Q: We have a nanobody and its target, a DinB-like domain-containing protein from an unclassified Marinomonas.

Target: MLPIIKGNLESLKQAKEVVERLSDAAYTHVHQPYMQSSIGQHLRHIIDNYFALIQGLEKGHIDYNWRRRGAPVEHSRNTALAEIDELYQWLINLNESDIEQKLSLVSEVCLAETQSDFATSNLHRELIFVASHSIHHIAIISMNMRLQDIEVPAHFGLAPATATFLRQQDN

Starting nanobody: EVQLVESGGGLVQAGGSLRLSCAASGSLSGVMGVGWYRQAPGKQRVVVASILDGEKAYYSNSVKGRFTISRDNAKNTVYLQMNSLKPEDTAVYYCWLLDDNLEEYWGQGTQVTVSS

Structure prediction before any mutation:
């Protein structure tokens, strides 16, 4: 298995573990004033980025701006689990020619106004980005879980380089 | 390390059926996935059917409706029931396992040949 595929599966495995540890109420809870979004909304963000890659591989173009806001995955744990299983199947079926496929992308890049920008890339580079971005969301989800007094495994939300650094300190 | 041993391959006429078996040397409980891949001469190894993290089976479009993957955790065995076989199904079929550490294991393969 290519390391990039393994890393993306690891990120999705953490997302699945999050969903499995939650009640339906915890999944949809918005813990104001500290949080602006539910855990379900963060899970939808993670999953939407992978669906953008799936569509992008088919079309030669990734649209990171296309979001399924309000979709069932935001409030249905069973939908989230089913969509994560679909992403597992997609990832394990990628071959090397898929990974090296050239792609264009579009994303919003400004905070104060709506401005998108375009770039050229390949699926390999975008899998690096999406895995890293998923870990960021899992770190935020972990803070939300702690605010709700839900146990969070110590390794959740750690970047790969941080995990490596911590293992080396055990020497 | 998990060892996988396939059996049940052979020669069959088009429209016929075969059942492939894969014996695992370790427990199938708690693995991330099990599946079957095939490789036709001169082609890449491709997925035929899999069961990932749960009970839901996935099938490639070319075999959907004709093939059924199943597993028996008590026997540590994975099965592929192949019905309505076509000459295009001729390949070496490989058993595949993905453990909970995301390590892949492969069988040695079993030949399936479908004559017209």
């Amino acid at each position: 298995m290519l390391p990039i595929i393994k890393g993306n599966l690891e990120s999705l495995k953490q997302a699945k573990e999050v969903v499995e540890r939650l009640s339906d109420a915890a999944y949809t809870h918005v813990h104001q004033p500290y949080m602006q979004s539910s855990i379900g909304q963060h899970l939808r963000h993670i999953i939407d980025n992978y669906f953008a890659l799936i569509q992008g591989l088919e079309k030669g173009h990734i649209d990171y701006n296309w979001r399924r806001r309000g979709a069932p995955v935001e409030h249905s744990r069973n939908t989230a689990l089913a969509e994560i299983d679909e992403l597992y199947q997609w990832l394990i079926n990628l071959n090397e020619s898929d990974i090296e496929q050239k792609l264009s992308l579009v994303s919003e890049v400004c905070l104060a106004e709506t401005q998108s920008d375009f770039a050229t890339s390949n699926l390999h580079r975008e899998l690096i980005f999406v895995a890293s971005h998923s870990i960021h969301h899992i770190a935020i989800i972990s803070m939300n879980m702690r605010l709700q007094d839900i146990e969070v495994p110590a390794h959740f939300g750690l970047a790969p380089a941080t995990a490596t650094f911590l293992r080396q300190q055990d020497n | 390390e998990v060892q996988l041993v396939e059996s049940g391959g052979g020669l069959v006429q088009a429209g016929g059926s075969l059942r492939l078996s894969c014996a695992a040397s370790g427990s199938l409980s708690g693995v991330m996935g099990v599946g079957w891949y095939r490789q036709a001469p001169g082609k890449q190894r491709v997925v035929v059917a899999s069961i990932l993290d749960g009970e839901k089976a996935y099938y490639s479009n070319s075999v959907k409706g004709r093939f059924t993957i199943s597993r028996d955790n008590a026997k540590n065995t994975v099965y592929l029931q192949m019905n309505s076989l076509k000459p295009e199904d001729t390949a070496v079929y490989y058993c595949w396992l993905l453990d909970d550490n995301l390590e892949e294991y492969w069988g040695q393969g079993t030949q399936v040949t479908v004559s017209s």

How does it sit?

A: Against a mostly helical patch. Numbering each chain sequentially, CDR3 meets the target's N-terminal stretch from M1 to K13, CDR2 reaches target K16, Y88, Q89 and I92, and CDR1 touches target Y88. All structures and binding effects here are predictions, not measurements. Each mutant is compared with the template, the best design so far.

Q: In CDR3, D100's backbone hydrogen-bonds to target K13, while E104 rests against target M1 and bonds to its backbone. What's the verdict on D100E+E104I?

A: Unfavorable: much weaker predicted binding. No reliable pose emerges. Isoleucine has no side-chain hydrogen bond to offer M1, which may contribute.

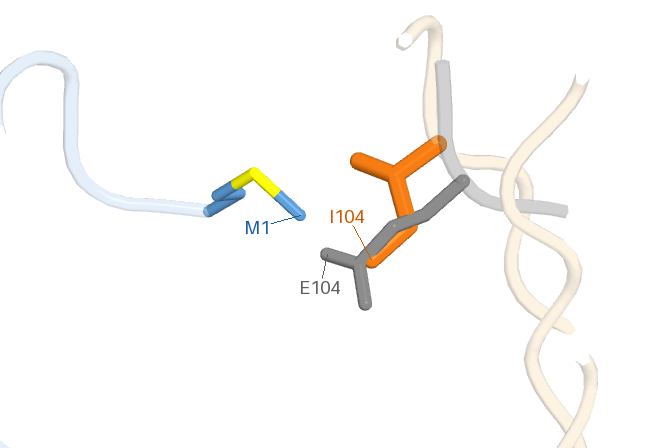
E104I beside target M1, with the old side chain gray, the new one orange and target residues blue. Dashes in these pictures mark polar contacts in a single prediction; only those that persist from model to model count as bonds in the text.

Q: S50 in CDR2 hydrogen-bonds to target Q89, and L102 in CDR3 lies against target K6, L9 and E10. Is S50P+L102Y predicted to strengthen, weaken or preserve binding?

A: To weaken it greatly, by this estimate, and the placement is uncertain. Proline removes a hydroxyl and constrains the backbone, while tyrosine may crowd the target helix.

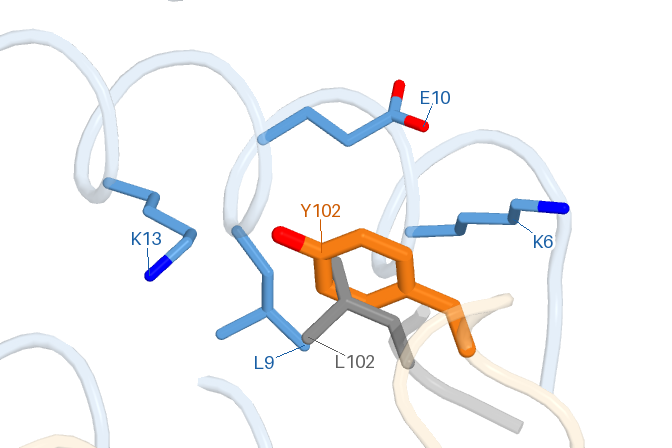
L102Y with target K6, L9, E10 and K13.

Q: L102V+E104I alters that same leucine and the glutamate at target M1. Is it predicted to be the better binder?

A: No, predicted worse, without a trustworthy pose. Valine may fall short of the helix, though E104I could equally be responsible.

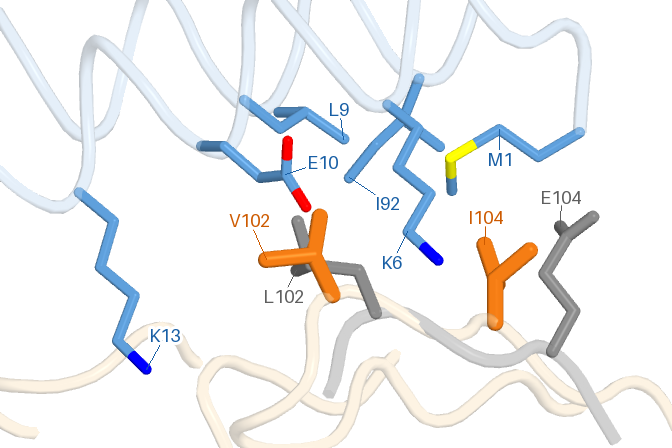
L102V+E104I with target M1, K6, L9, E10, K13 and I92.

Q: L102's neighbor E103 forms a salt bridge with target K6. Is L102K+E103H expected to bind less well than the template?

A: Yes, far weaker binding is predicted. The pose is unresolved, but removing an acid and adding a lysine plausibly suits this lysine-rich helix poorly.

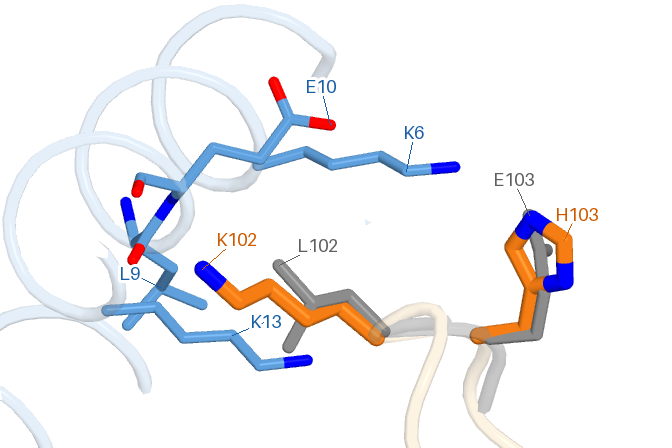
L102K+E103H laid onto the template's pose, with target K6, L9, E10 and K13.

Q: M32 in CDR1 leans on target Y88, and S50 bonds to target Q89. Is M32D+S50N a downgrade?

A: No, a predicted upgrade, and it becomes the template. D32 forms a salt bridge with target K13 and a hydrogen bond with Y88, while N50 bonds to target N93. The binder's L102 gains contact with K13, and its D53 leaves Y88. Pairing an acid with the lysine probably helps, though the asparagine may too.

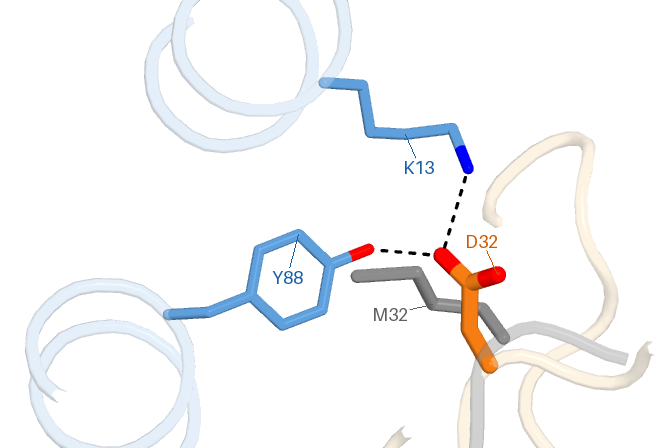
M32D with target K13 and Y88.

Q: D32 now engages target K13 and Y88, and Y58 in CDR2 lies against target Q89 and N93. Does D32A+Y58F make the modelled association less stable?

A: Yes, it is modelled as less stable. A32 makes no lasting contact, and L102 loses target K13. F58 keeps both neighbors, so the missing carboxylate seems the likelier cause.

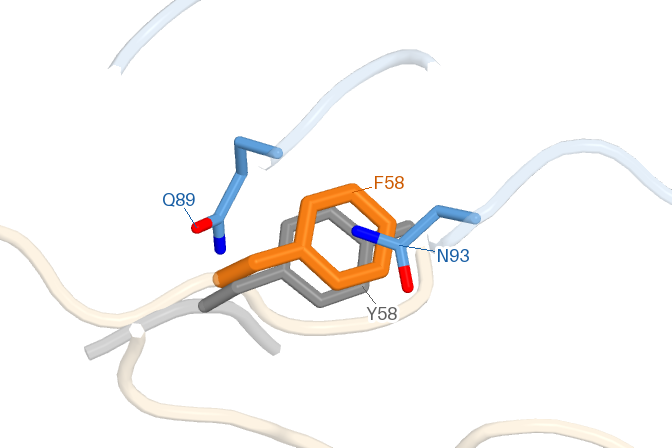
Y58F with target Q89 and N93.

Q: D32Q+L98V replaces that same aspartate and a CDR3 leucine touching target M1. What's the verdict?

A: Unfavorable: much weaker predicted binding, with no dependable pose. Neutral glutamine cannot form the salt bridge, and valine shortens the reach toward M1. Either could matter.

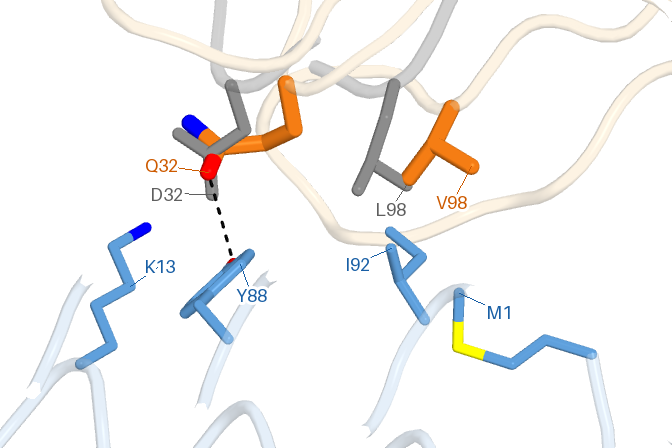
D32Q+L98V with target M1, K13, Y88 and I92.

Q: D53 in CDR2 pairs with target K16, and W96 in CDR3 touches target I92. What's your estimate for D53W+W96F?

A: It weakens binding, by this computed estimate. W53 covers target K13, K16 and Y88 and hydrogen-bonds to D85, and D32 settles against K13. However, the K16 salt bridge goes, and neither F96 nor L52 holds target I92. These mixed changes leave the cause open.

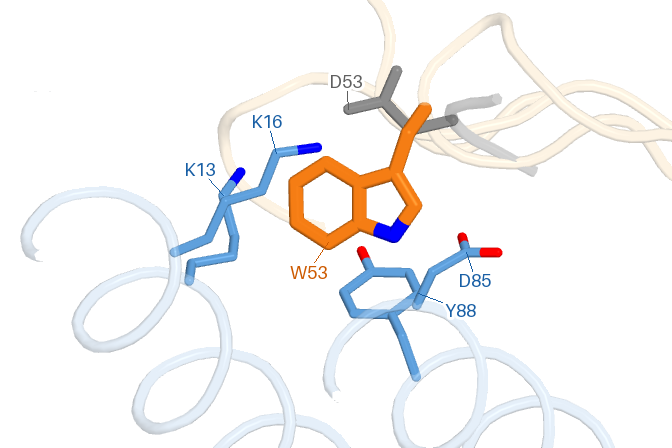
D53W with target K13, K16, D85 and Y88.

Q: In CDR2, K56 has no stable contact and A57 only grazes target Q89. Is K56R+A57Y predicted to be the better binder?

A: Yes, predicted better, so both carry forward. R56 rests against target D85 and forms a salt bridge with it, while Y57's backbone hydrogen-bonds to target Q89. Two largely idle positions now engage the helix, which likely explains the gain.

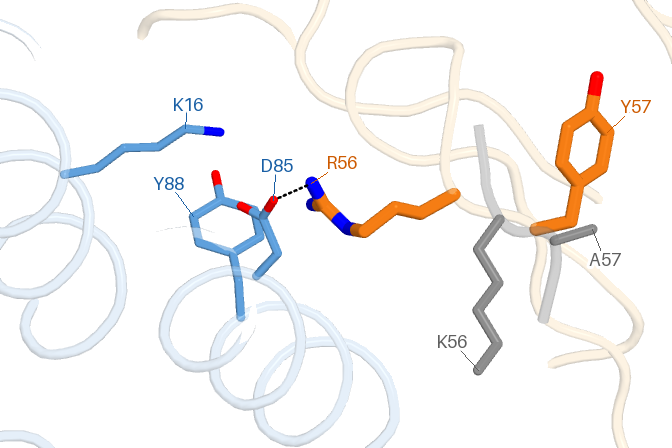
K56R+A57Y with target K16, D85 and Y88.

Q: D32 still holds target K13 and Y88, and Y58 still meets target Q89 and N93. Is weaker binding predicted for D32E+Y58F?

A: Yes, weaker binding is expected. E32 keeps the Y88 hydrogen bond but loses the salt bridge, and F58 retains only N93, although D100's backbone bonds to target K13. The acid's length may matter as well as its charge, but Y58F clouds that reading.

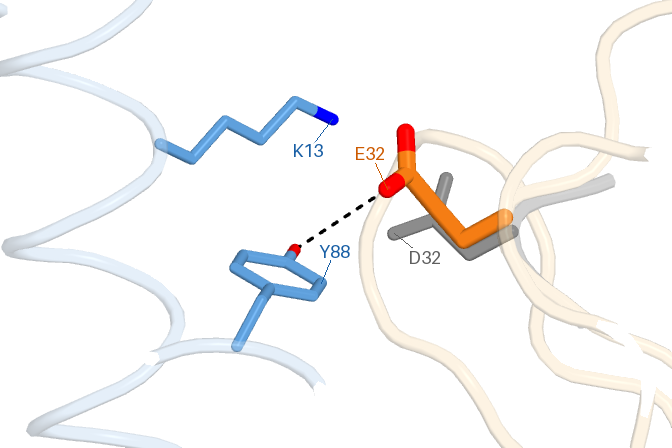
D32E with target K13 and Y88.

Q: In CDR3, L98 touches target M1 and N101 just brushes target K6. Should L98Q+N101D be considered a downgrade?

A: Yes, a large predicted downgrade. Q98 trades M1 for a hydrogen bond to target Y88, and D101 still hardly reaches K6. Possibly a nonpolar contact is lost and an acid added without a close partner.

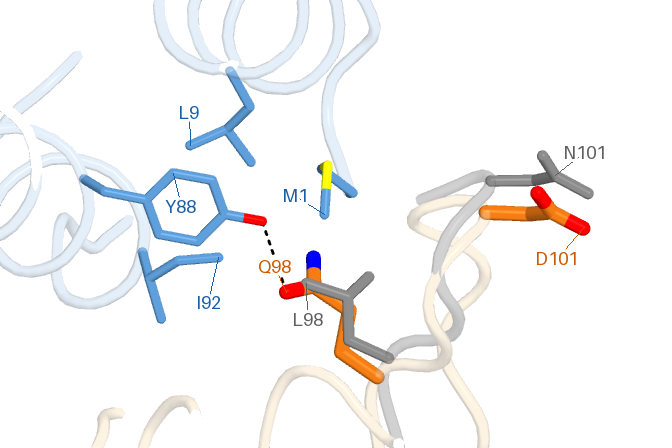
L98Q+N101D with target M1, L9, Y88 and I92.

Q: L98 sits on target M1, and L102 spans target K6, L9, E10 and K13. Does L98Y+L102Y destabilize the predicted association?

A: Yes, it is modelled as far less stable, and no convincing pose appears. The rings may be too bulky. With smaller and polar replacements also faring poorly, leucine's shape seems to suit both spots, though none was changed alone.

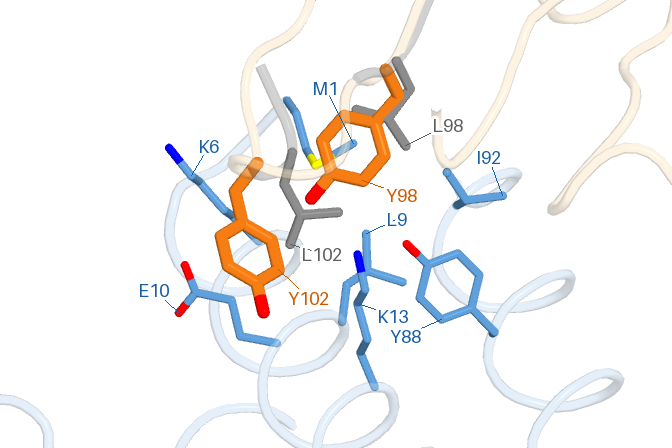
L98Y+L102Y with target M1, K6, L9, E10, K13, Y88 and I92.

Q: N50 bonds to target N93, and R56 pairs with target D85. What's the verdict on reverting both, N50S+R56K?

A: Unfavorable: much weaker predicted binding. S50 returns to target Q89, K56 keeps the D85 salt bridge, and D100's backbone bonds to target K13. Losing the N93 bond may matter, but the contacts hardly explain so large a drop.

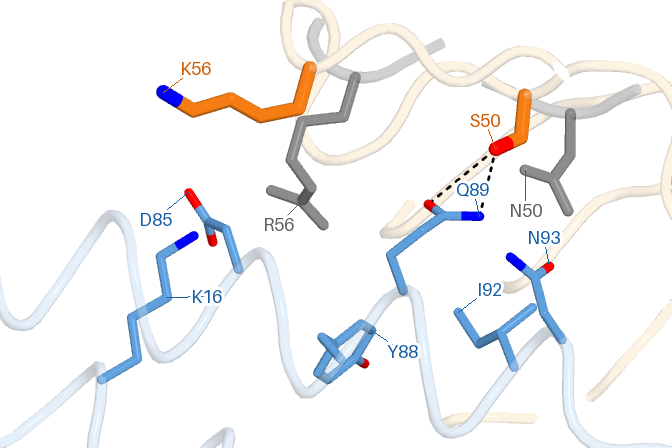
N50S+R56K with target K16, D85, Y88, Q89, I92 and N93.

Q: L52 in CDR2 lies against target Q89 and I92, and D53 pairs with target K16 while sitting near D85. What's your estimate for L52I+D53Y?

A: It strengthens binding, by this computed estimate, giving a new template. I52 adds target Y88, and Y53 lies across D85 and Y88. The binder's D32 also nestles against Y88, while R56 reaches target E86 and bonds to Q89 through its backbone. Closer packing and relief of the repulsion between two acids probably outweigh the lost salt bridge.

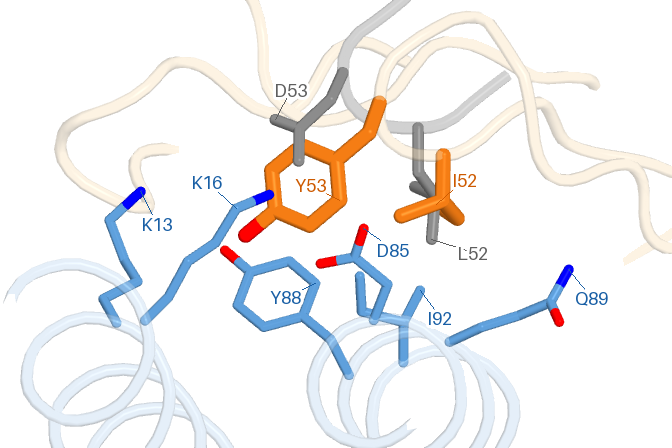
L52I+D53Y with target K13, K16, D85, Y88, Q89 and I92.

Q: G54 in CDR2 has no steady partner, and Y57's backbone bonds to target Q89. Is G54S+Y57L predicted to be the better binder?

A: Yes, predicted better, and both are kept. S54 touches and hydrogen-bonds to target D85, while L57 only skims Q89. N50 gains a bond to target Q89, I52 meets D85, and Y53 meets K16. Binder residues I52, W96 and L98 all leave target I92, so the firmer hold around D85 apparently compensates.

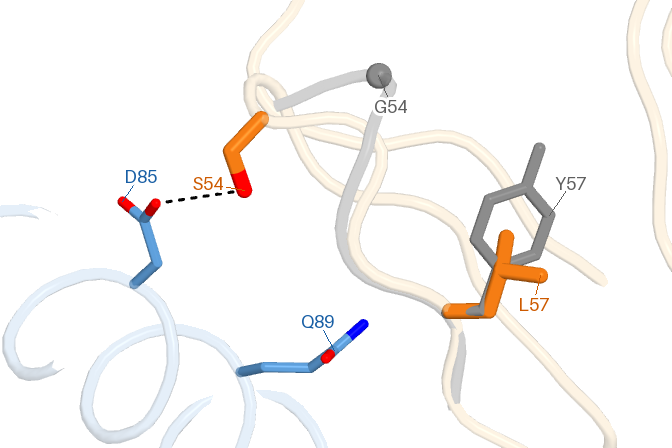
G54S+Y57L with target D85 and Q89, the old binder laid onto the new pose.

Q: Which design is best overall?

A: That last mutant, M32D+S50N+L52I+D53Y+G54S+K56R+A57L relative to the start. It is predicted to bind far better than the starting design, with a confidently modelled interface.

Final nanobody: EVQLVESGGGLVQAGGSLRLSCAASGSLSGVDGVGWYRQAPGKQRVVVANIIYSERLYYSNSVKGRFTISRDNAKNTVYLQMNSLKPEDTAVYYCWLLDDNLEEYWGQGTQVTVSS

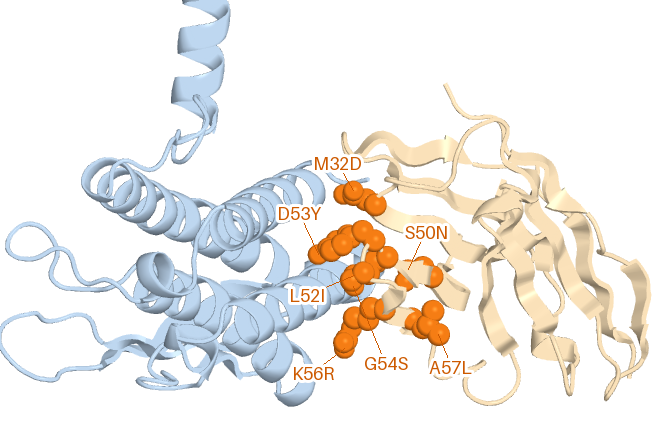
The final complex, target pale blue and binder pale orange, with side chains that differ from the start as orange spheres.

Q: What does this target want from a binder?

A: Mutations came in pairs, so individual preferences are inferences. The predictions favor a short acid at binder position 32, bridging target K13 and Y88. In CDR2 they favor N50's amide for target Q89 and N93, I52 and Y53 for packing around D85, and S54's small hydroxyl for bonding to it. R56 ends up against target E86 and Q89, with Y58 on Q89 and N93.

In CDR3 they favor the original residues: L98 against target M1 and Y88, L102 along the helix from K6 to K13, E103 paired with K6, and E104 bonded to M1's backbone. Avoid resizing those leucines or making them polar, removing those acids, neutralizing or lengthening D32, or reverting N50 and R56 together. Contact with target I92 and a salt bridge to K16 both appear dispensable.